# Fitting a nanobody to a bacterial PBP domain-containing protein

How do you cover a greasy patch without stranding the polar groups around it? This site on a bacterial PBP domain-containing protein mixes hydrophobic side chains with charged residues and loop backbone, so a binder has to balance close packing against the cost of displacing water from hydrogen-bonding groups.

Target sequence: MLNHARALVLIMVGYSCAATARDIALISHKSNPVTAMAMPELAKICKGQTNRWPDGKAVTLVTRSPDAPEMKIVVEKVYAMPKDEVNAAIDTANRGRADHPAIIIVASDEALVQKVQSTPGAIGLVDVYSITGGVNVLKIGGKLPLEPGYSLHGN

Starting nanobody: EVQLVESGGGLVQPGGSLRLSCAASGFTSSRTIMGWFRQAPGQEREFVAWIFWSTGSAYYSDSAKGRFTISRDNAKNTVYLQMNSLKPEDTGVYFCAKFSPGGSSLSYRTSWGQGTQVTVSS

Computed backbone of the complex, before any changes:
Amino acid sequence: MLNHARALVLIMVGYSCAATARDIALISHKSNPVTAMAMPELAKICKGQTNRWPDGKAVTLVTRSPDAPEMKIVVEKVYAMPKDEVNAAIDTANRGRADHPAIIIVASDEALVQKVQSTPGAIGLVDVYSITGGVNVLKIGGKLPLEPGYSLHGN
Amino acid sequence: EVQLVESGGGLVQPGGSLRLSCAASGFTSSRTIMGWFRQAPGQEREFVAWIFWSTGSAYYSDSAKGRFTISRDNAKNTVYLQMNSLKPEDTGVYFCAKFSPGGSSLSYRTSWGQGTQVTVSS
């Protein structure tokens, strides 16, 4: 076993496992040619400040509620503002876009992945374990999820 | 406990090919991600490729894309890395990694193999 291979986990069932951090992946629709972005550009998208991809398609962010547990990392490291301000930024981003909201909130990771799969121009932030395929996974700051030094890593 | 055993490394000339294998002991769940990383002397461990166990969907670093193929065999609990058109800059120790859900739904566990040496030189 790892560092705890010799330890009896008397209060835990059967496993001496220590990994508690998670990686939040940046995913996009398969037709999107963008393969990477810097954190500041991601922040602009999440705040609704970038409206078009280079190919002219509208940018659509598919996201979980700021209150969802997996969004803690995103709120802290991407938005870098209190949740109330994140909600206000989302409301502002959607103002005047009745036909196609800039930011779509979904109720589950499964719904997030499916929405990105089906929506040209869509991008989303989701727990890496929720990716089942059918989307692109983008680099952030030159790194993919599960690489050492990946920025959207945490609890 | 999961143990990962890499094999298939060796010395090869530029332009050559190698096939790495990584056999995992124990259970591999559908939520598992397996991957290959490499480390050259004096460098950080670098991502090469990873594969989602459930679907077989694969993702590659820029340096690997087009030359390397990651695949898996569910029955043998094994992941492979087919490396073609090898270059001297591919030289390093190649590590297999397994990322699986931990004891909570919001965490995961990482296991590493011992590594297998790949050397590309004339």

Every structure here, like every rise, fall or tie in affinity, was estimated by computation rather than measured. Numbering runs sequentially along each chain and follows no antibody scheme. Changed residues always belong to the nanobody, and the partners they touch belong to the target. Each design was built on the current lead, initially the starting nanobody.

Design 1. Phe99 in CDR3, the third binding loop, rested against target Leu146 and was changed to Val. Predicted affinity decreased. In a shifted pose, Val99 still reached Leu146 and added packing and a backbone hydrogen bond to target Tyr129, but binder Ile33 lost touch with that tyrosine. The larger ring may have helped seat its neighbors.

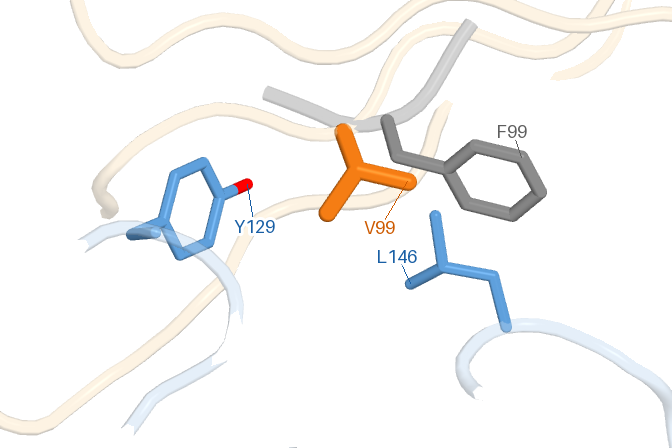
Phe99 to Val beside target Tyr129 and Leu146, with the old side chain gray, the new one orange and target residues blue. In every panel, a dashed line is a polar contact in that particular model; some don't hold up in repeat predictions, and the text doesn't count them.

Design 2. Pro101 to Met and Tyr108 to Met replaced CDR3 residues that lay against target Tyr129 and Leu146, respectively. The predicted effect was neutral, and neither was kept. Both methionines met Tyr129 as the nanobody moved, and so did binder Phe99, suggesting an even trade of contacts.

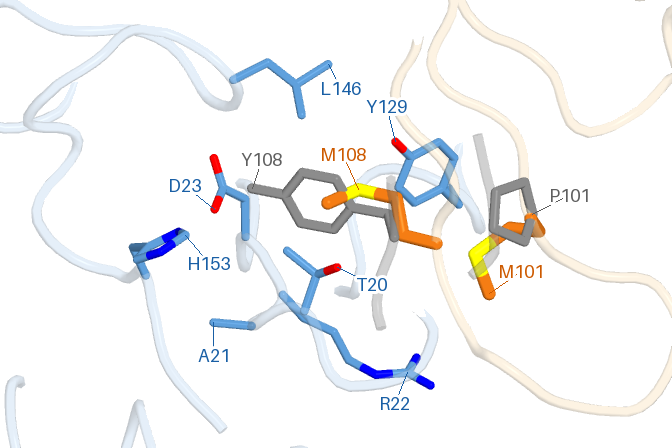
Pro101 to Met and Tyr108 to Met, with target residues including Tyr129 and Leu146.

Design 3. Ile33 to Thr in CDR1 came with Ser107 to Gly in CDR3. The isoleucine nestled among target Val128, Tyr129 and Leu146, while the serine only grazed Ala21. This was a poorer predicted binder, with no reliable placement on the target. A smaller, polar threonine plausibly suited the hydrophobic cluster less well, though glycine may also have loosened CDR3.

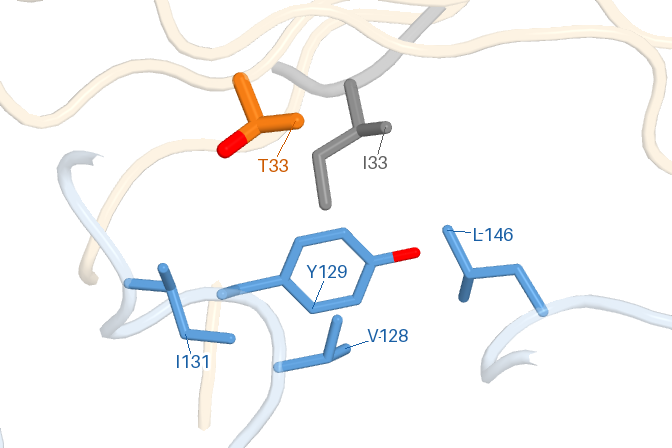
Ile33 to Thr among target Val128, Tyr129, Ile131 and Leu146.

Design 4. The same positions, with the same original contacts, took Ile33 to Leu and Ser107 to Tyr. The pair came out behind in the prediction, and the pose was again uncertain. Leucine is about as greasy as isoleucine but branches differently, so shape could have mattered, as could the bulk added at 107.

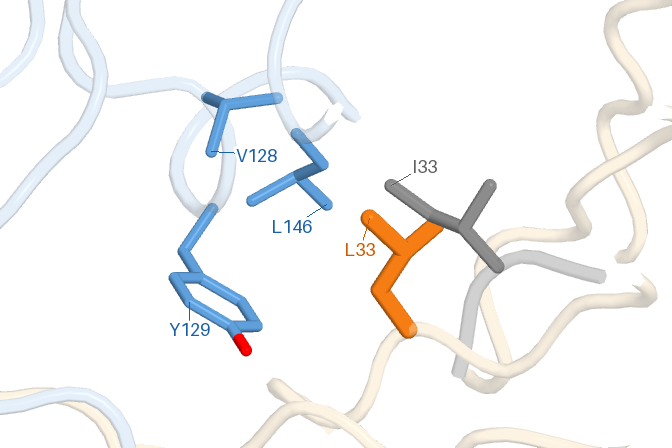
Ile33 to Leu near target Val128, Tyr129 and Leu146.

Design 5. Arg31 to Met in CDR1 and Ser100 to Leu in CDR3 altered residues that only brushed target Tyr129. Predicted affinity held steady, and the current lead stayed. With the pose adjusted, Met31 leaned on Tyr129 and the backbone of Leu100 hydrogen-bonded to it. The contacts alone did not explain why this brought no gain.

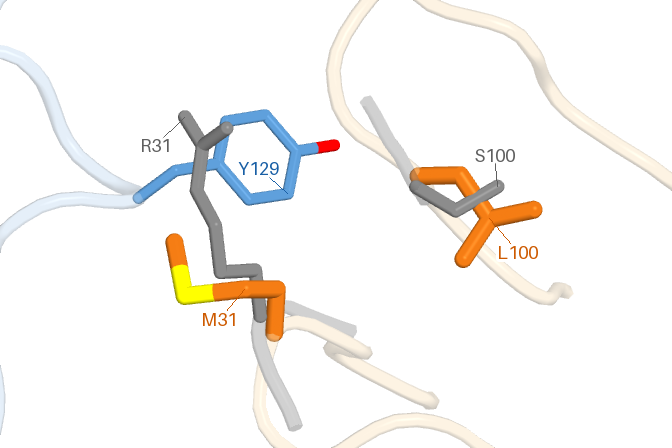
Arg31 to Met and Ser100 to Leu around target Tyr129.

Design 6. Ile33 to Leu, at the hydrophobic cluster, was now paired with Tyr59 to His in CDR2. Tyr59 hydrogen-bonded to the backbone of target Val135 and covered Val137. The combination was computed to be unfavorable and gave no trustworthy pose. Ile33 replacements had now fallen behind alongside different partners, which pointed to that position without isolating it.

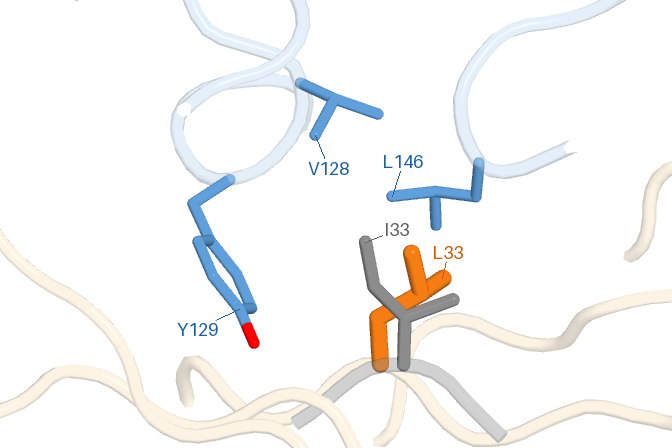
Ile33 to Leu with target Val128, Tyr129 and Leu146.

Design 7. Arg31 to Lys, at the fringe of target Tyr129, accompanied Tyr59 to Trp, over the strand bearing Val135 and Val137. The prediction was a tie, so both were set aside. Lys31 remained peripheral, and Trp59 covered Val137 without the hydrogen bond. Binder Phe99 gained Tyr129 while binder Tyr108 lost Leu146, so gains and losses may have cancelled.

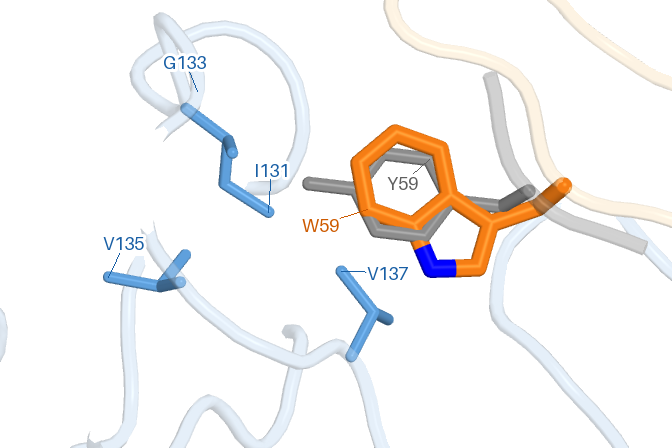
Tyr59 to Trp near target Ile131, Gly133, Val135 and Val137.

Design 8. Ser57 to Arg changed a CDR2 residue that skimmed target Thr132 and Gly133, and Leu106 to Tyr changed a CDR3 residue with no lasting contact. Predicted affinity decreased sharply. No dependable pose emerged to explain it, although either larger side chain might have crowded the interface.

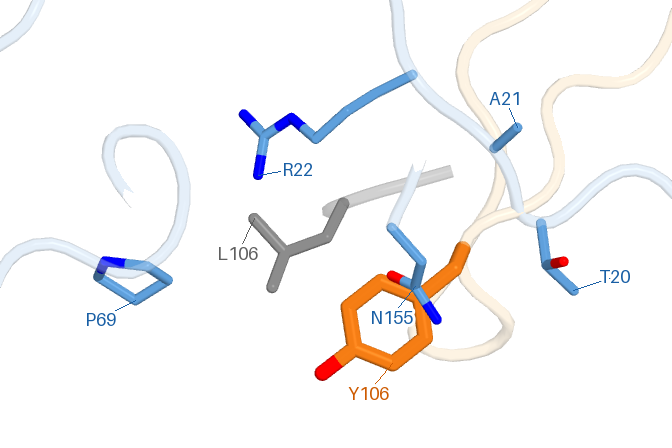
Leu106 to Tyr, with the variant laid onto the earlier design's pose, near target Thr20, Ala21, Arg22 and Pro69.

Design 9. Ser107, in light contact with target Ala21, was changed to Arg. The design finished level in the prediction and was not carried forward. Arg107 lay against target Thr20, so the position apparently had room for a long, flexible side chain but gained little from it.

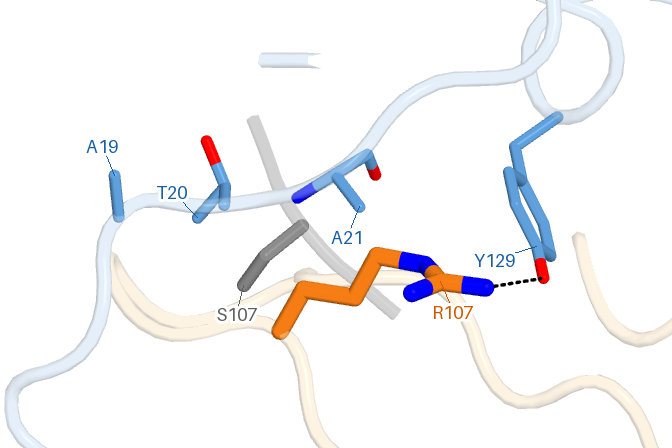
Ser107 to Arg beside target Ala19, Thr20, Ala21 and Tyr129.

Design 10. Tyr108 to Ser removed a ring that sat against target Leu146. Predicted affinity increased, and this design became the current lead. The pose shifted, and Ser108 made no consistent contact, so its own interactions did not explain the gain. Perhaps a small residue let CDR3 settle in a way that tyrosine or methionine did not.

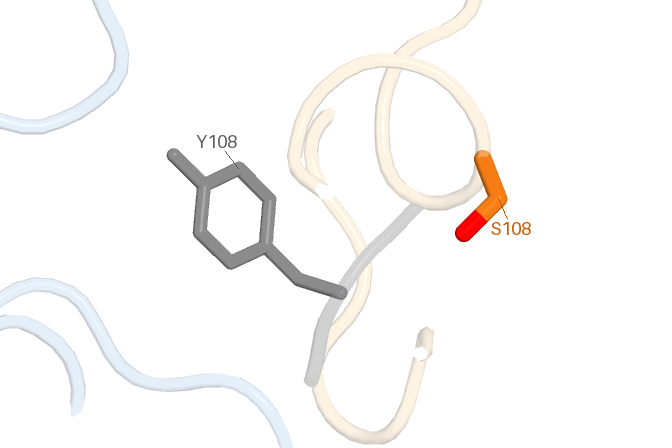
Tyr108 to Ser, with the old binder laid onto the new pose and no target residue close enough to draw.

Design 11. Phe52 to Ile in CDR2 was combined with Ser104 to Asn in CDR3. The phenylalanine pressed on target Ile131, and the serine just reached Ala19. The result was a far better predicted binder, and both changes joined Ser108 in the current lead. In the new pose, Ile52 touched Ile131 and Thr132, and the backbone of Asn104 hydrogen-bonded to target Arg22, although binder Trp50 lost its packing against Pro145. A compact, branched side chain may have fitted the target loop more closely, but the credit could not be divided between the changes.

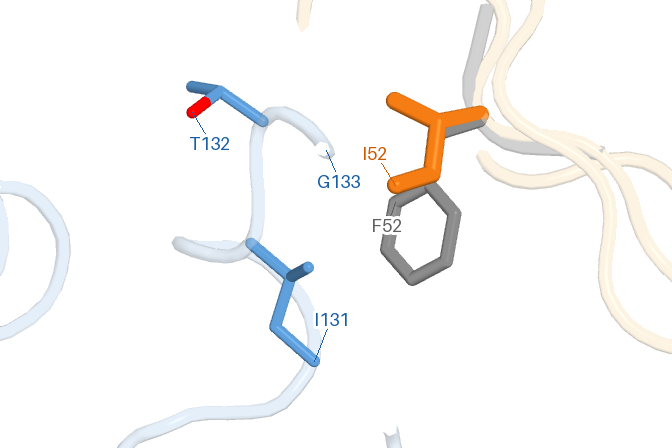
Phe52 to Ile, with the old binder laid onto the new pose, beside target Ile131, Thr132 and Gly133.

Design 12. Ile52 to Met came with Ser100 to Asp. Ile52 spanned target Ile131 and Thr132, and the backbone of Ser100 by now hydrogen-bonded to Tyr129. The predicted effect was negative. The nanobody shifted, Met52 retained only Ile131, and Asp100 scarcely met Tyr129. Either loss could have contributed.

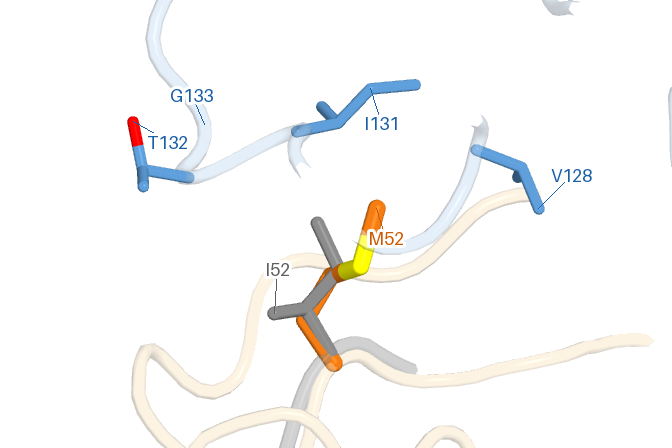
Ile52 to Met near target Val128, Ile131, Thr132 and Gly133.

Design 13. Thr55 to Gln replaced a CDR2 residue that touched target Thr132 and hydrogen-bonded to its backbone. Predicted affinity was essentially unchanged, and the current lead stood. Gln55 preserved the packing without the bond, suggesting that this bond added little on its own.

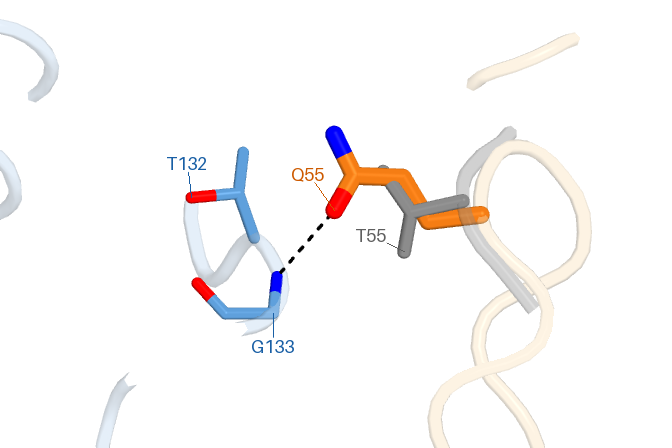
Thr55 to Gln beside target Thr132 and Gly133.

Design 14. Ile52 to Gln, at target Ile131 and Thr132, was paired with Ser108 to Tyr. In the current lead, Ser108 shared a backbone-to-backbone hydrogen bond with target Thr20 and both touched and hydrogen-bonded to Tyr129. The design came out far behind in the prediction. Gln52 exchanged packing for hydrogen bonds to the backbone of Tyr129 and Ile131, while Tyr108 lay across Ala21, Arg22 and Tyr129 without serine's bonds. Reduced hydrophobic cover and renewed bulk in CDR3 may both have hurt.

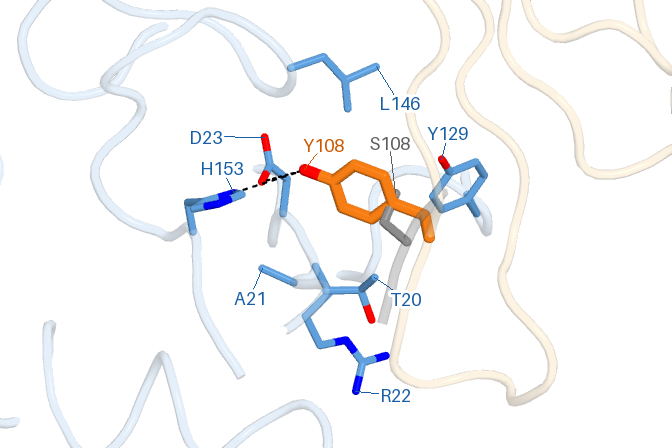
Ser108 to Tyr amid target residues including Thr20, Ala21, Arg22 and Tyr129.

Design 15. Ser100, with its backbone bond to target Tyr129, was changed to Glu. This was computed to be neutral and was not retained. The pose moved and Glu100 only grazed Tyr129. The bond thus seemed dispensable, hinting that Met52 was the greater burden in design 12, though Asp and Glu need not behave alike.

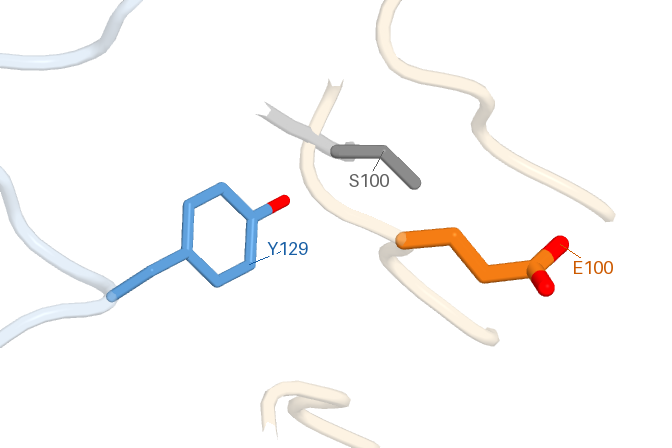
Ser100 to Glu next to target Tyr129.

Design 16. Ile52 to Asn and Phe99 to Val changed the side chains covering target Ile131 and Thr132, and Tyr129 and Leu146, respectively. This was a much poorer predicted binder. Asn52 hydrogen-bonded to the backbone of Ile131, and Val99 kept Leu146 while bonding to Tyr129 through its own backbone. As the pose shifted, binder Thr55 and Tyr59 lost their bonds to the target backbone. The new polar contacts probably could not repay the lost packing and disturbed CDR2.

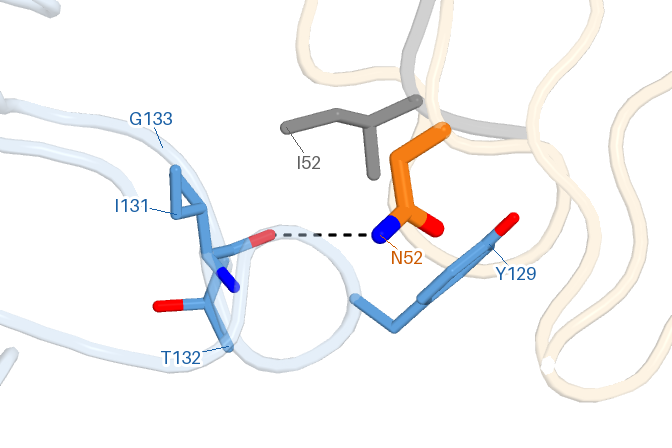
Ile52 to Asn near target Tyr129, Ile131, Thr132 and Gly133.

The best of the series was design 11, carrying Phe52 to Ile, Ser104 to Asn and Tyr108 to Ser. It was a far better predicted binder than the start, with a confidently modelled interface.

Final sequence: EVQLVESGGGLVQPGGSLRLSCAASGFTSSRTIMGWFRQAPGQEREFVAWIIWSTGSAYYSDSAKGRFTISRDNAKNTVYLQMNSLKPEDTGVYFCAKFSPGGNSLSSRTSWGQGTQVTVSS

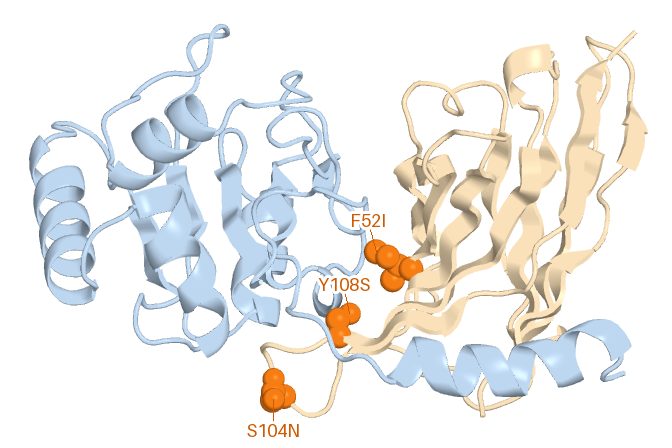
The whole final complex, with the target pale blue, the binder pale orange and the side chains that differ from the start as orange spheres.

The predictions favored a hydrophobic core, with binder Ile33, Trp50, Phe99 and Pro101 covering the patch formed by target Val128, Tyr129 and Leu146. Phe outperformed Val at 99, and designs with Ile at 33 and 52 fared best, though neither position was changed alone. Around this core, binder Thr55 and Tyr59 bonded to target backbone, yet tolerated replacements that preserved packing. In the nanobody framework, Phe47 met target Leu144 and Glu147 and Asp62 formed a salt bridge with Lys139, but these, like Trp50, were never varied.

In CDR3, the predictions favored a small serine at 108, in a loop whose backbone ultimately hydrogen-bonded to target Thr20 and Arg22. Binder positions 31, 100, 101 and 107 accepted some substitutions without benefit. The computed results argued against replacing Ile33, shrinking Phe99, enlarging 57 and 106 together, or trading hydrophobic packing at 52 for polar contacts.